# Varying a nanobody against an RCK C-terminal domain-containing protein

The target was an RCK C-terminal domain-containing protein from Aquificota, possibly just one of its domains.

Target sequence: MKRVGATEVVPQDVIGATRMASYIIHPAVVNFLDLLQHSGDFALKLEEVVVPEDSHFCGRILKEIKIPSKTGAIVIGIKRKDGEFIISPTSSQMILPGDILIVLGTKENIEKLKEYIKESQKVEK

Starting nanobody, numbered sequentially along the chain: QVQLVESGGGLVQAGDSLRLSCAASGLTSSLVRMGWFRQAPGREREFVASINWSTGITYGTDSVKGRFAISRDNAKNTMYLQMNSLKPEDTAVYYCAAELREPDGTLPWYWGQGTQVTVSS

This is the structural model for those sequences.
Amino acid sequence: MKRVGATEVVPQDVIGATRMASYIIHPAVVNFLDLLQHSGDFALKLEEVVVPEDSHFCGRILKEIKIPSKTGAIVIGIKRKDGEFIISPTSSQMILPGDILIVLGTKENIEKLKEYIKESQKVEK
Amino acid sequence: QVQLVESGGGLVQAGDSLRLSCAASGLTSSLVRMGWFRQAPGREREFVASINWSTGITYGTDSVKGRFAISRDNAKNTMYLQMNSLKPEDTAVYYCAAELREPDGTLPWYWGQGTQVTVSS
Repeated sequence: MKRVGATEVVPQDVIGATRMASYIIHPAVVNFLDLLQHSGDFALKLEEVVVPEDSHFCGRILKEIKIPSKTGAIVIGIKRKDGEFIISPTSSQMILPGDILIVLGTKENIEKLKEYIKESQKVEK
Repeated sequence: QVQLVESGGGLVQAGDSLRLSCAASGLTSSLVRMGWFRQAPGREREFVASINWSTGITYGTDSVKGRFAISRDNAKNTMYLQMNSLKPEDTAVYYCAAELREPDGTLPWYWGQGTQVTVSS
């Protein structure tokens, strides 16, 4: 079938087709994602957050950074500067400069993460 | 067991060049990435540069960009750091690190013992 609006070769058409196929195999997953997208007041957002070169995240592992407890956001993936994706990173996963964090959270969670990643880490004596 | 052995450190004068090497041995899994970190006394360890093992794509911090070049020799499982135009602020212990892909799907990092680089004025 030729699609009306050839501009729909963008990723969302691919995502839609992938979701239809996944519904046959994984209906609960698709239902969950659909329900989250319909809840405007408490909508979870999937966002990209770039790790600045001077961030205190750099060279630390996720266990040490504690993103969920500090911000409420959850890191579900990392895109390395060199293009590699890391899916479902473990607590031992190290963050490197220029990483793109794929995060799930509310708008407030993601705003807190954007602030946290840029905080100055000062050690008082 | 996985072992990373740094070499090539030493005492040099500002403006000199130095080449560090890191040989990986005991590999039971594939190398994903290797990198250099450094730690000066009383300072936190900082990232210097990394190389994707399969693609050879490199990344280095702004403070070393244009002066340091990272490279690899796949056949020897060895990474290099060519350090040119060295400055006293480059004085640190330089650590090799490697990210491996384990059979369980995790991507743990392994560390070398470090090699001292001292740059005098």

All structures and effects on binding described here were computed, so they are plausible estimates rather than measurements.

## Leu31Ile

The first variant changed Leu31 in the binder's CDR1, which had no steady contact with the target. With Leu31Ile, the binder was predicted to hold the target about as firmly as before. Isoleucine made no lasting contact either, and a new salt bridge between binder Glu44 and target Arg60 brought no evident benefit. The starting sequence remained the working design.

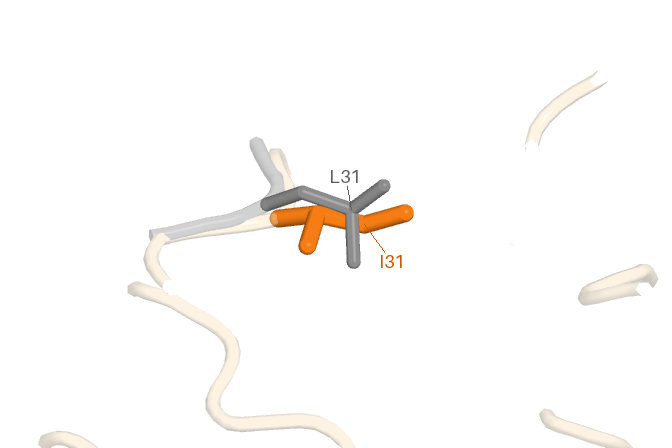
Leu31Ile, with the old side chain gray and the new one orange; target residues, blue in other close-ups, are too distant to appear. Here and below, any dashes link polar atoms that lie close in one sampled model; only those that persist from model to model count as bonds in the text.

## Asn52Trp

Asn52, in CDR2, lay against target Asp82 and hydrogen-bonded to it. Compared with the working design, Asn52Trp produced far looser predicted binding. The variant could not be placed reliably on the target, perhaps because the large indole ring had no room beside that loop.

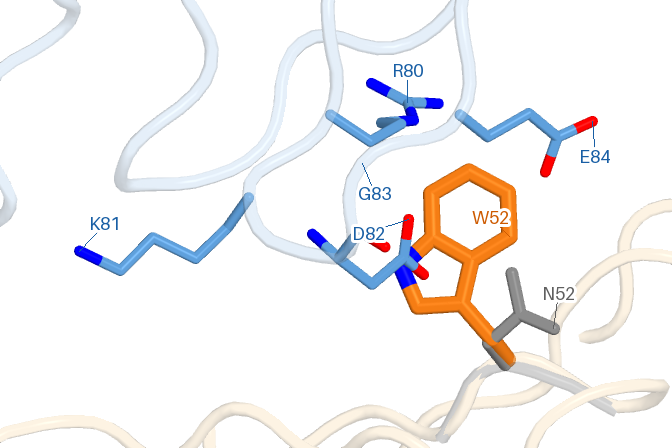
Asn52Trp, overlaid on the earlier pose, with target residues Arg80 through Glu84.

## Pro108Asp

Pro108, in CDR3, made no consistent contact. After Pro108Asp, the binder was expected to hold on more loosely than the working design did. Aspartate gained a hydrogen bond to target Ser92, but the cost of partly removing its charge from water may have outweighed that bond.

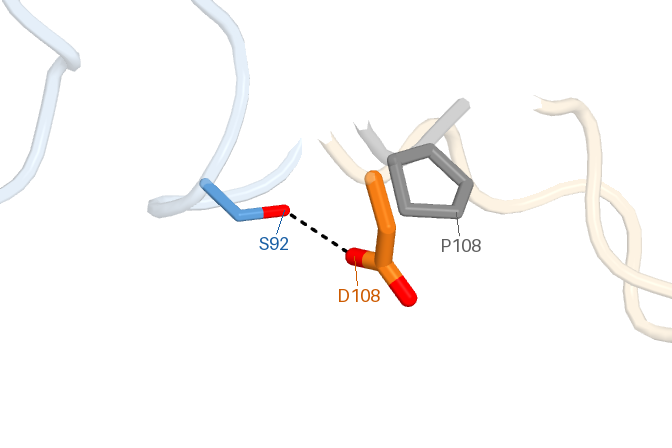
Pro108Asp beside target Ser92.

## Asn52Thr and Glu99Asp

This variant changed binder Asn52, the partner of target Asp82, together with Glu99 in CDR3. The glutamate formed a salt bridge with target Arg80 and a hydrogen bond with target Gln93, while sitting near the like charge of target Glu84. With Asn52Thr and Glu99Asp, the binder was predicted to hold the target far less firmly.

No dependable arrangement of the complex emerged. The shorter aspartate may have fallen short of its partners, or the branched threonine may have fitted poorly.

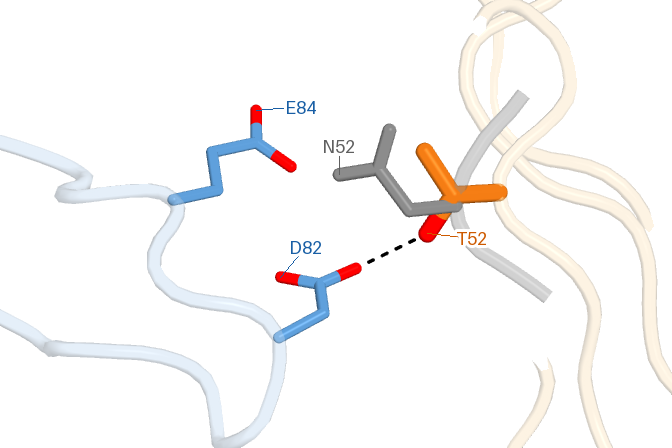
Asn52Thr with target Asp82 and Glu84.

## Asn52Ala and Tyr59Asn

Binder Asn52, beside target Asp82, was next changed along with Tyr59, a CDR2 residue that hydrogen-bonded to target Glu53 and rested against target Lys81 and Pro97. Asn52Ala and Tyr59Asn produced computed binding roughly equivalent to that of the working design, and were not kept.

Ala52 still touched target Asp82, and Asn59 hydrogen-bonded to the backbone of target Pro97. Elsewhere, binder Glu99 was no longer close to target Glu84, and binder Trp109 lost contact with target Leu96. Gains and losses may have cancelled.

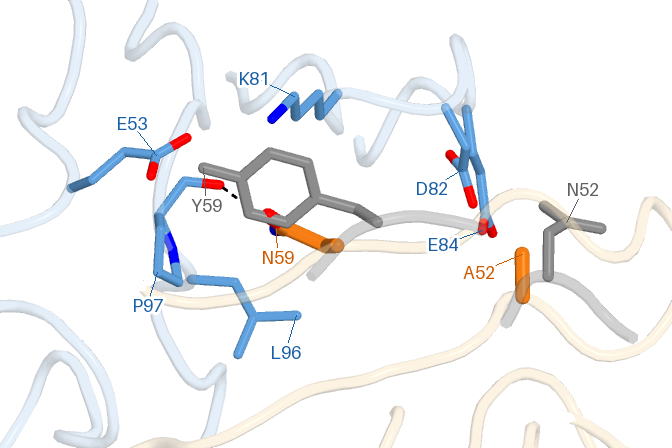
Asn52Ala and Tyr59Asn with target Glu53, Lys81, Asp82, Glu84, Leu96 and Pro97.

## Tyr59Phe

This change removed only the hydroxyl through which binder Tyr59 bonded to target Glu53. After Tyr59Phe, the modelled binder held on more loosely than the working design did. The ring still lay against target Lys81 and Pro97. Since asparagine had been tolerated alongside Ala52 without the Glu53 bond, the site may simply have preferred some polarity.

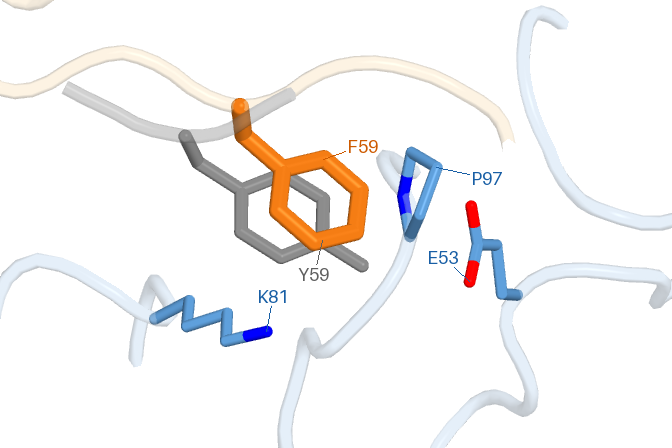
Tyr59Phe among target Glu53, Lys81 and Pro97.

## Thr58Ala

Thr58, in CDR2, had no stable contact with the target. With Thr58Ala, the binder was predicted to hold the target more firmly, and this variant became the working design.

Alanine made no steady contact either. Neighbouring Tyr59 lost its hydrogen bond to target Glu53 and its packing against target Pro97, so neither appeared essential. Binder Glu99 also ceased to sit near target Glu84. A small shift that eased repulsion was possible, but the contacts did not clearly explain the gain.

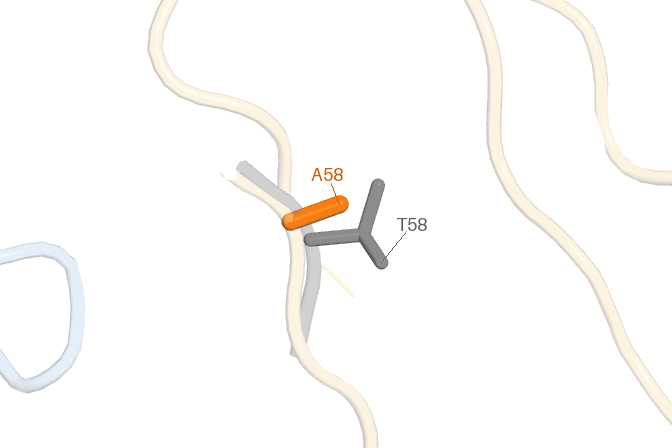
Thr58Ala, with no target residue near enough to draw.

## Pro108Ile

Binder Pro108 still lacked a regular partner on the target. Compared with the new working design, Pro108Ile produced about equivalent predicted binding and was set aside. Isoleucine just grazed target Ser92, while the backbone of binder Leu107 gained a hydrogen bond to that serine. Proline thus seemed replaceable, suggesting that the earlier penalty came from aspartate itself.

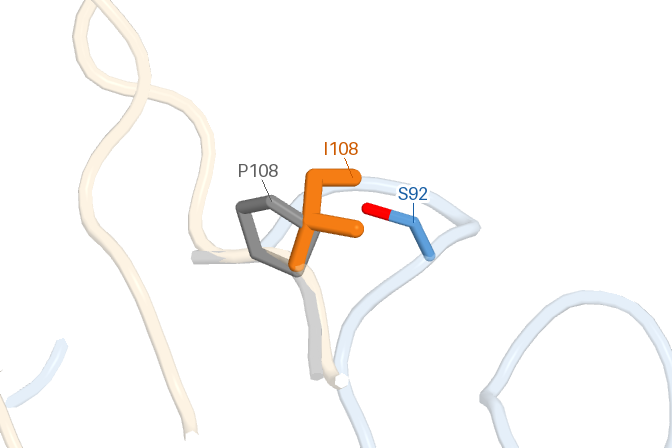
Pro108Ile beside target Ser92.

## Arg33Glu and Tyr59Trp

Arg33, in CDR1, formed salt bridges with target Asp82 and Glu84 and leaned against target Arg80 despite their like charges. Binder Tyr59 now rested on target Lys81 and Asp82. After Arg33Glu and Tyr59Trp, the binder was expected to hold on far more loosely than the working design did.

Its position on the target became uncertain. Placing a carboxylate opposite two others probably caused repulsion, though the bulkier tryptophan could also have contributed.

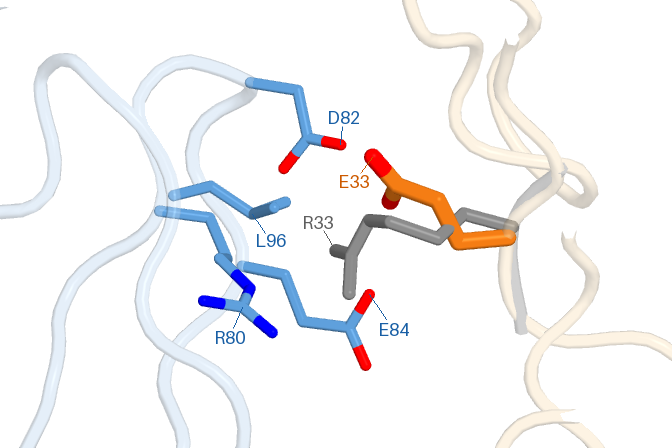
Arg33Glu, overlaid on the earlier pose, with target Arg80, Asp82, Glu84 and Leu96.

## Glu99Asp and Thr106Leu

In CDR3, Glu99 still paired with target Arg80 and Gln93, while Thr106 only brushed target Thr90. With Glu99Asp and Thr106Leu, the binder was computed to hold the target far less firmly, and no trustworthy complex was obtained. Both variants containing Asp99 had now fared badly, which cast suspicion on the shorter acid, although it was never tried alone.

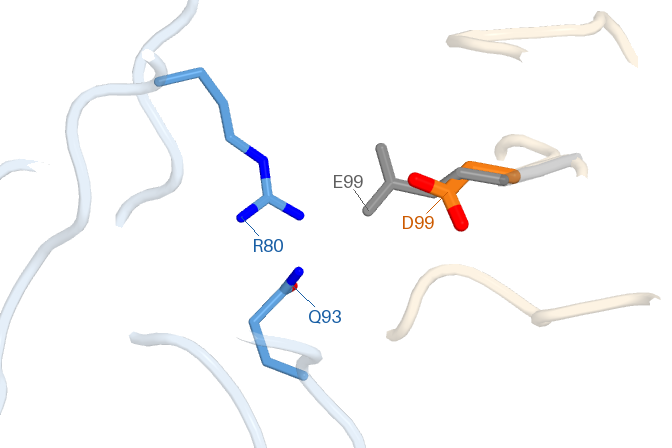
Glu99Asp, overlaid on the earlier pose, with target Arg80 and Gln93.

## Arg33His

Here binder Arg33, which bridged target Asp82 and Glu84, was changed by itself. Relative to the working design, Arg33His produced far looser predicted binding. The new contacts could not be assigned with confidence. Histidine is shorter and mostly uncharged at neutral pH, so it probably could not sustain the two salt bridges.

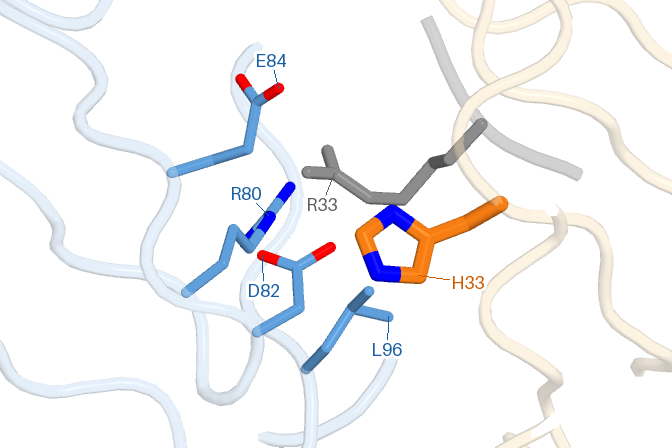
Arg33His with target Arg80, Asp82, Glu84 and Leu96.

## Arg33Ser and Leu107Phe

This variant replaced the same bridging arginine and also Leu107, a CDR3 residue lying against target Ile86. After Arg33Ser and Leu107Phe, the binder was predicted to hold on much more loosely than the working design did. It found no convincing placement. Losing arginine could have been enough to explain this, leaving the effect of phenylalanine unknown.

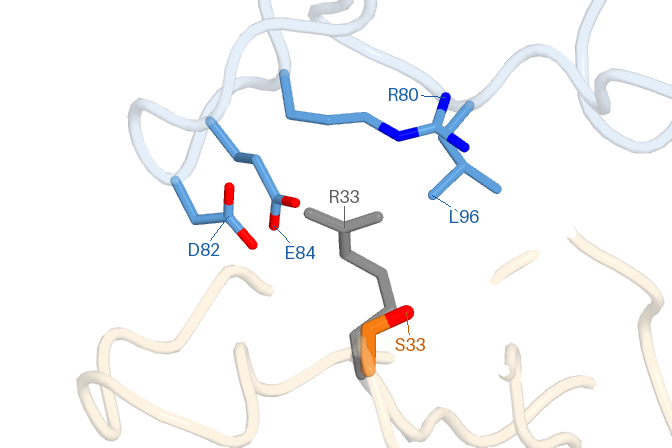
Arg33Ser, overlaid on the earlier pose, with target Arg80, Asp82, Glu84 and Leu96.

## Asn52Ser

In the working design, Asn52 now lay against target Asp82 and hydrogen-bonded to target Glu84. With Asn52Ser, the modelled binder held the target more firmly, and the change joined Thr58Ala in the working design.

Serine touched target Asp82 only lightly, and binder Arg33 stopped pressing against target Arg80 while keeping both salt bridges. A smaller neighbour may have let the arginine settle more comfortably, though the contacts alone offered no firm explanation.

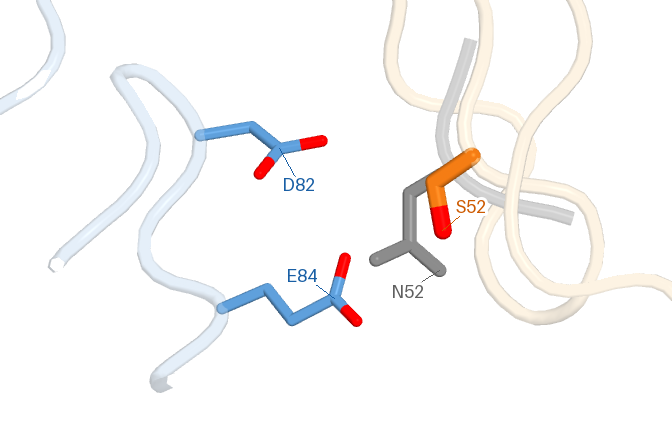
Asn52Ser with target Asp82 and Glu84.

## Arg33Lys

This change preserved the positive charge with which binder Arg33 engaged target Asp82 and Glu84. Compared with the working design, Arg33Lys produced far looser computed binding, without a well-defined complex. Charge alone was apparently insufficient. Arginine's broad, flat guanidinium group can donate hydrogen bonds to two carboxylates in a geometry that lysine's single amino group may not have matched.

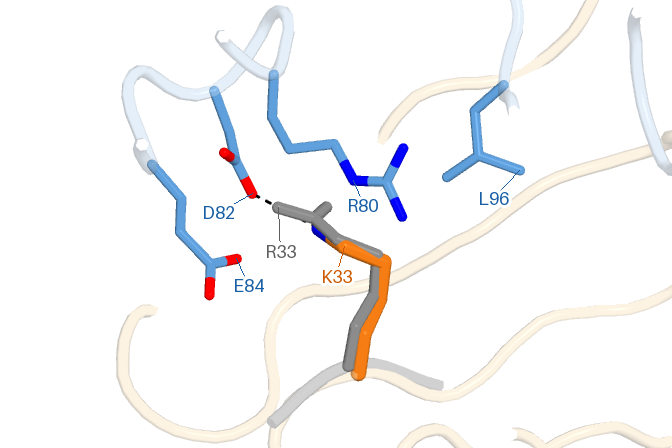
Arg33Lys with target Arg80, Asp82, Glu84 and Leu96.

## Arg33Pro

Binder Arg33, still paired with the two target acids, was next replaced by proline. After Arg33Pro, the binder was expected to hold on far more loosely than the working design did, and its docking was unresolved. Proline cannot form those salt bridges, and it may also have distorted the local backbone.

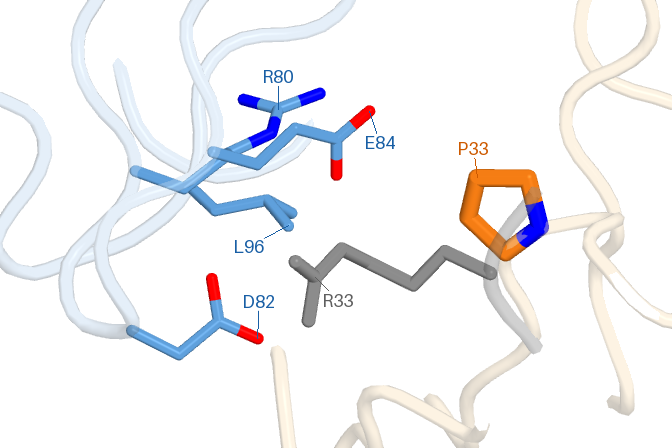
Arg33Pro, overlaid on the earlier pose, with target Arg80, Asp82, Glu84 and Leu96.

## Ser52Asn and Leu107Asn

This variant returned binder Ser52, in slight contact with target Asp82, to asparagine, and replaced binder Leu107, which rested on target Ile86. With Ser52Asn and Leu107Asn, the binder was predicted to hold the target more firmly, and both changes entered the working design.

Asn52 merely brushed target Asp82 and Glu84. Asn107 gave up the Ile86 contact and hydrogen-bonded through its backbone to target Ser92. Binder Phe37 gained packing against target Gly59, and binder Trp109 gained a hydrogen bond to target Gln93 while leaving target Leu96. Binder Glu99 lost its salt bridge with target Arg80.

Only Leu107Asn separated this variant from the earlier Thr58Ala design, so it probably supplied the gain, perhaps by letting CDR3 settle against target Ser92 and Gln93.

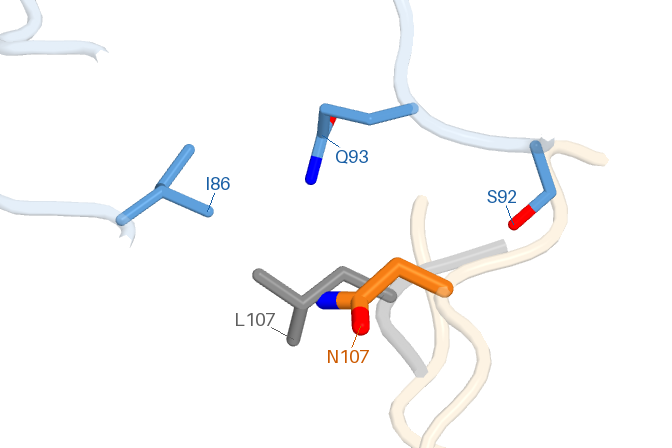
Leu107Asn with target Ile86, Ser92 and Gln93.

## Gly105Leu and Trp109Tyr

In CDR3, Gly105 skimmed target Thr90, while Trp109 hydrogen-bonded to target Gln93 and lay against target Met94. Compared with the working design, Gly105Leu and Trp109Tyr produced far looser predicted binding and were not kept. No reliable binding arrangement remained. Tyrosine may have covered the methionine less well, or leucine may have disrupted a turn that needed glycine; the two effects could not be separated.

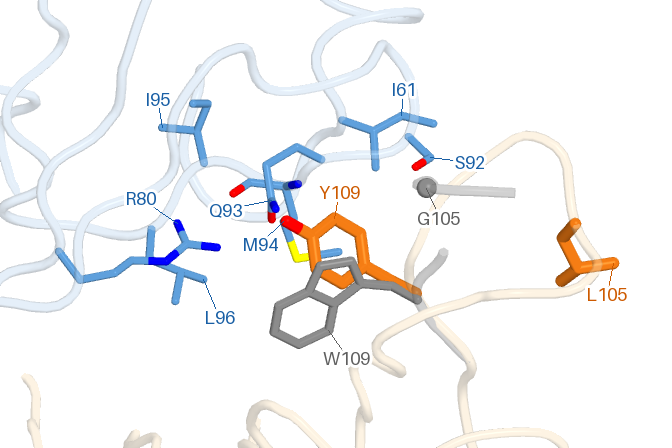
Gly105Leu and Trp109Tyr, overlaid on the earlier pose, with target Ile61, Arg80 and Ser92 through Leu96.

## The design with Thr58Ala and Leu107Asn

Best design overall: QVQLVESGGGLVQAGDSLRLSCAASGLTSSLVRMGWFRQAPGREREFVASINWSTGIAYGTDSVKGRFAISRDNAKNTMYLQMNSLKPEDTAVYYCAAELREPDGTNPWYWGQGTQVTVSS

Because position 52 had returned to asparagine, only Thr58Ala and Leu107Asn distinguished this design from the start. Its predicted binding was far tighter, and its interface was modelled with confidence.

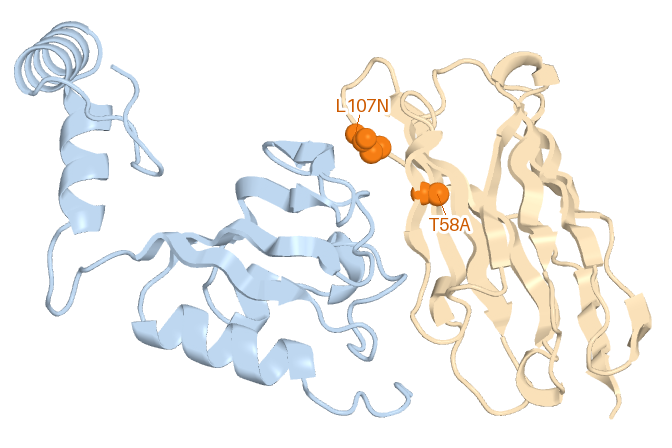
The whole final complex, with the target pale blue, the binder pale orange, and the Thr58Ala and Leu107Asn side chains as orange spheres.

## What the predictions favored against this target

The clearest preference was for arginine at binder position 33, bridging target Asp82 and Glu84. Histidine, proline and even lysine each caused a large predicted loss.

Aromatic binder residues covered a hydrophobic stretch: Phe37, Trp109 and Trp111 met target Met94, and Phe47 met target Leu96 and Pro97. Of these, only Trp109 was varied, and never alone. In CDR3, the favored design used Glu99 and Trp109 to hydrogen-bond to target Gln93, and the backbone of Asn107 to reach target Ser92.

In CDR2, the predictions favored alanine over threonine at 58, tyrosine over phenylalanine at 59, and a compact residue at 52. Serine outperformed asparagine there alongside Leu107, but was never combined with Asn107.

Besides any loss of Arg33, the predictions argued against tryptophan at binder position 52 and aspartate at 108. They also cautioned against Glu99Asp and the combination of Gly105Leu with Trp109Tyr, although that evidence came only from paired changes.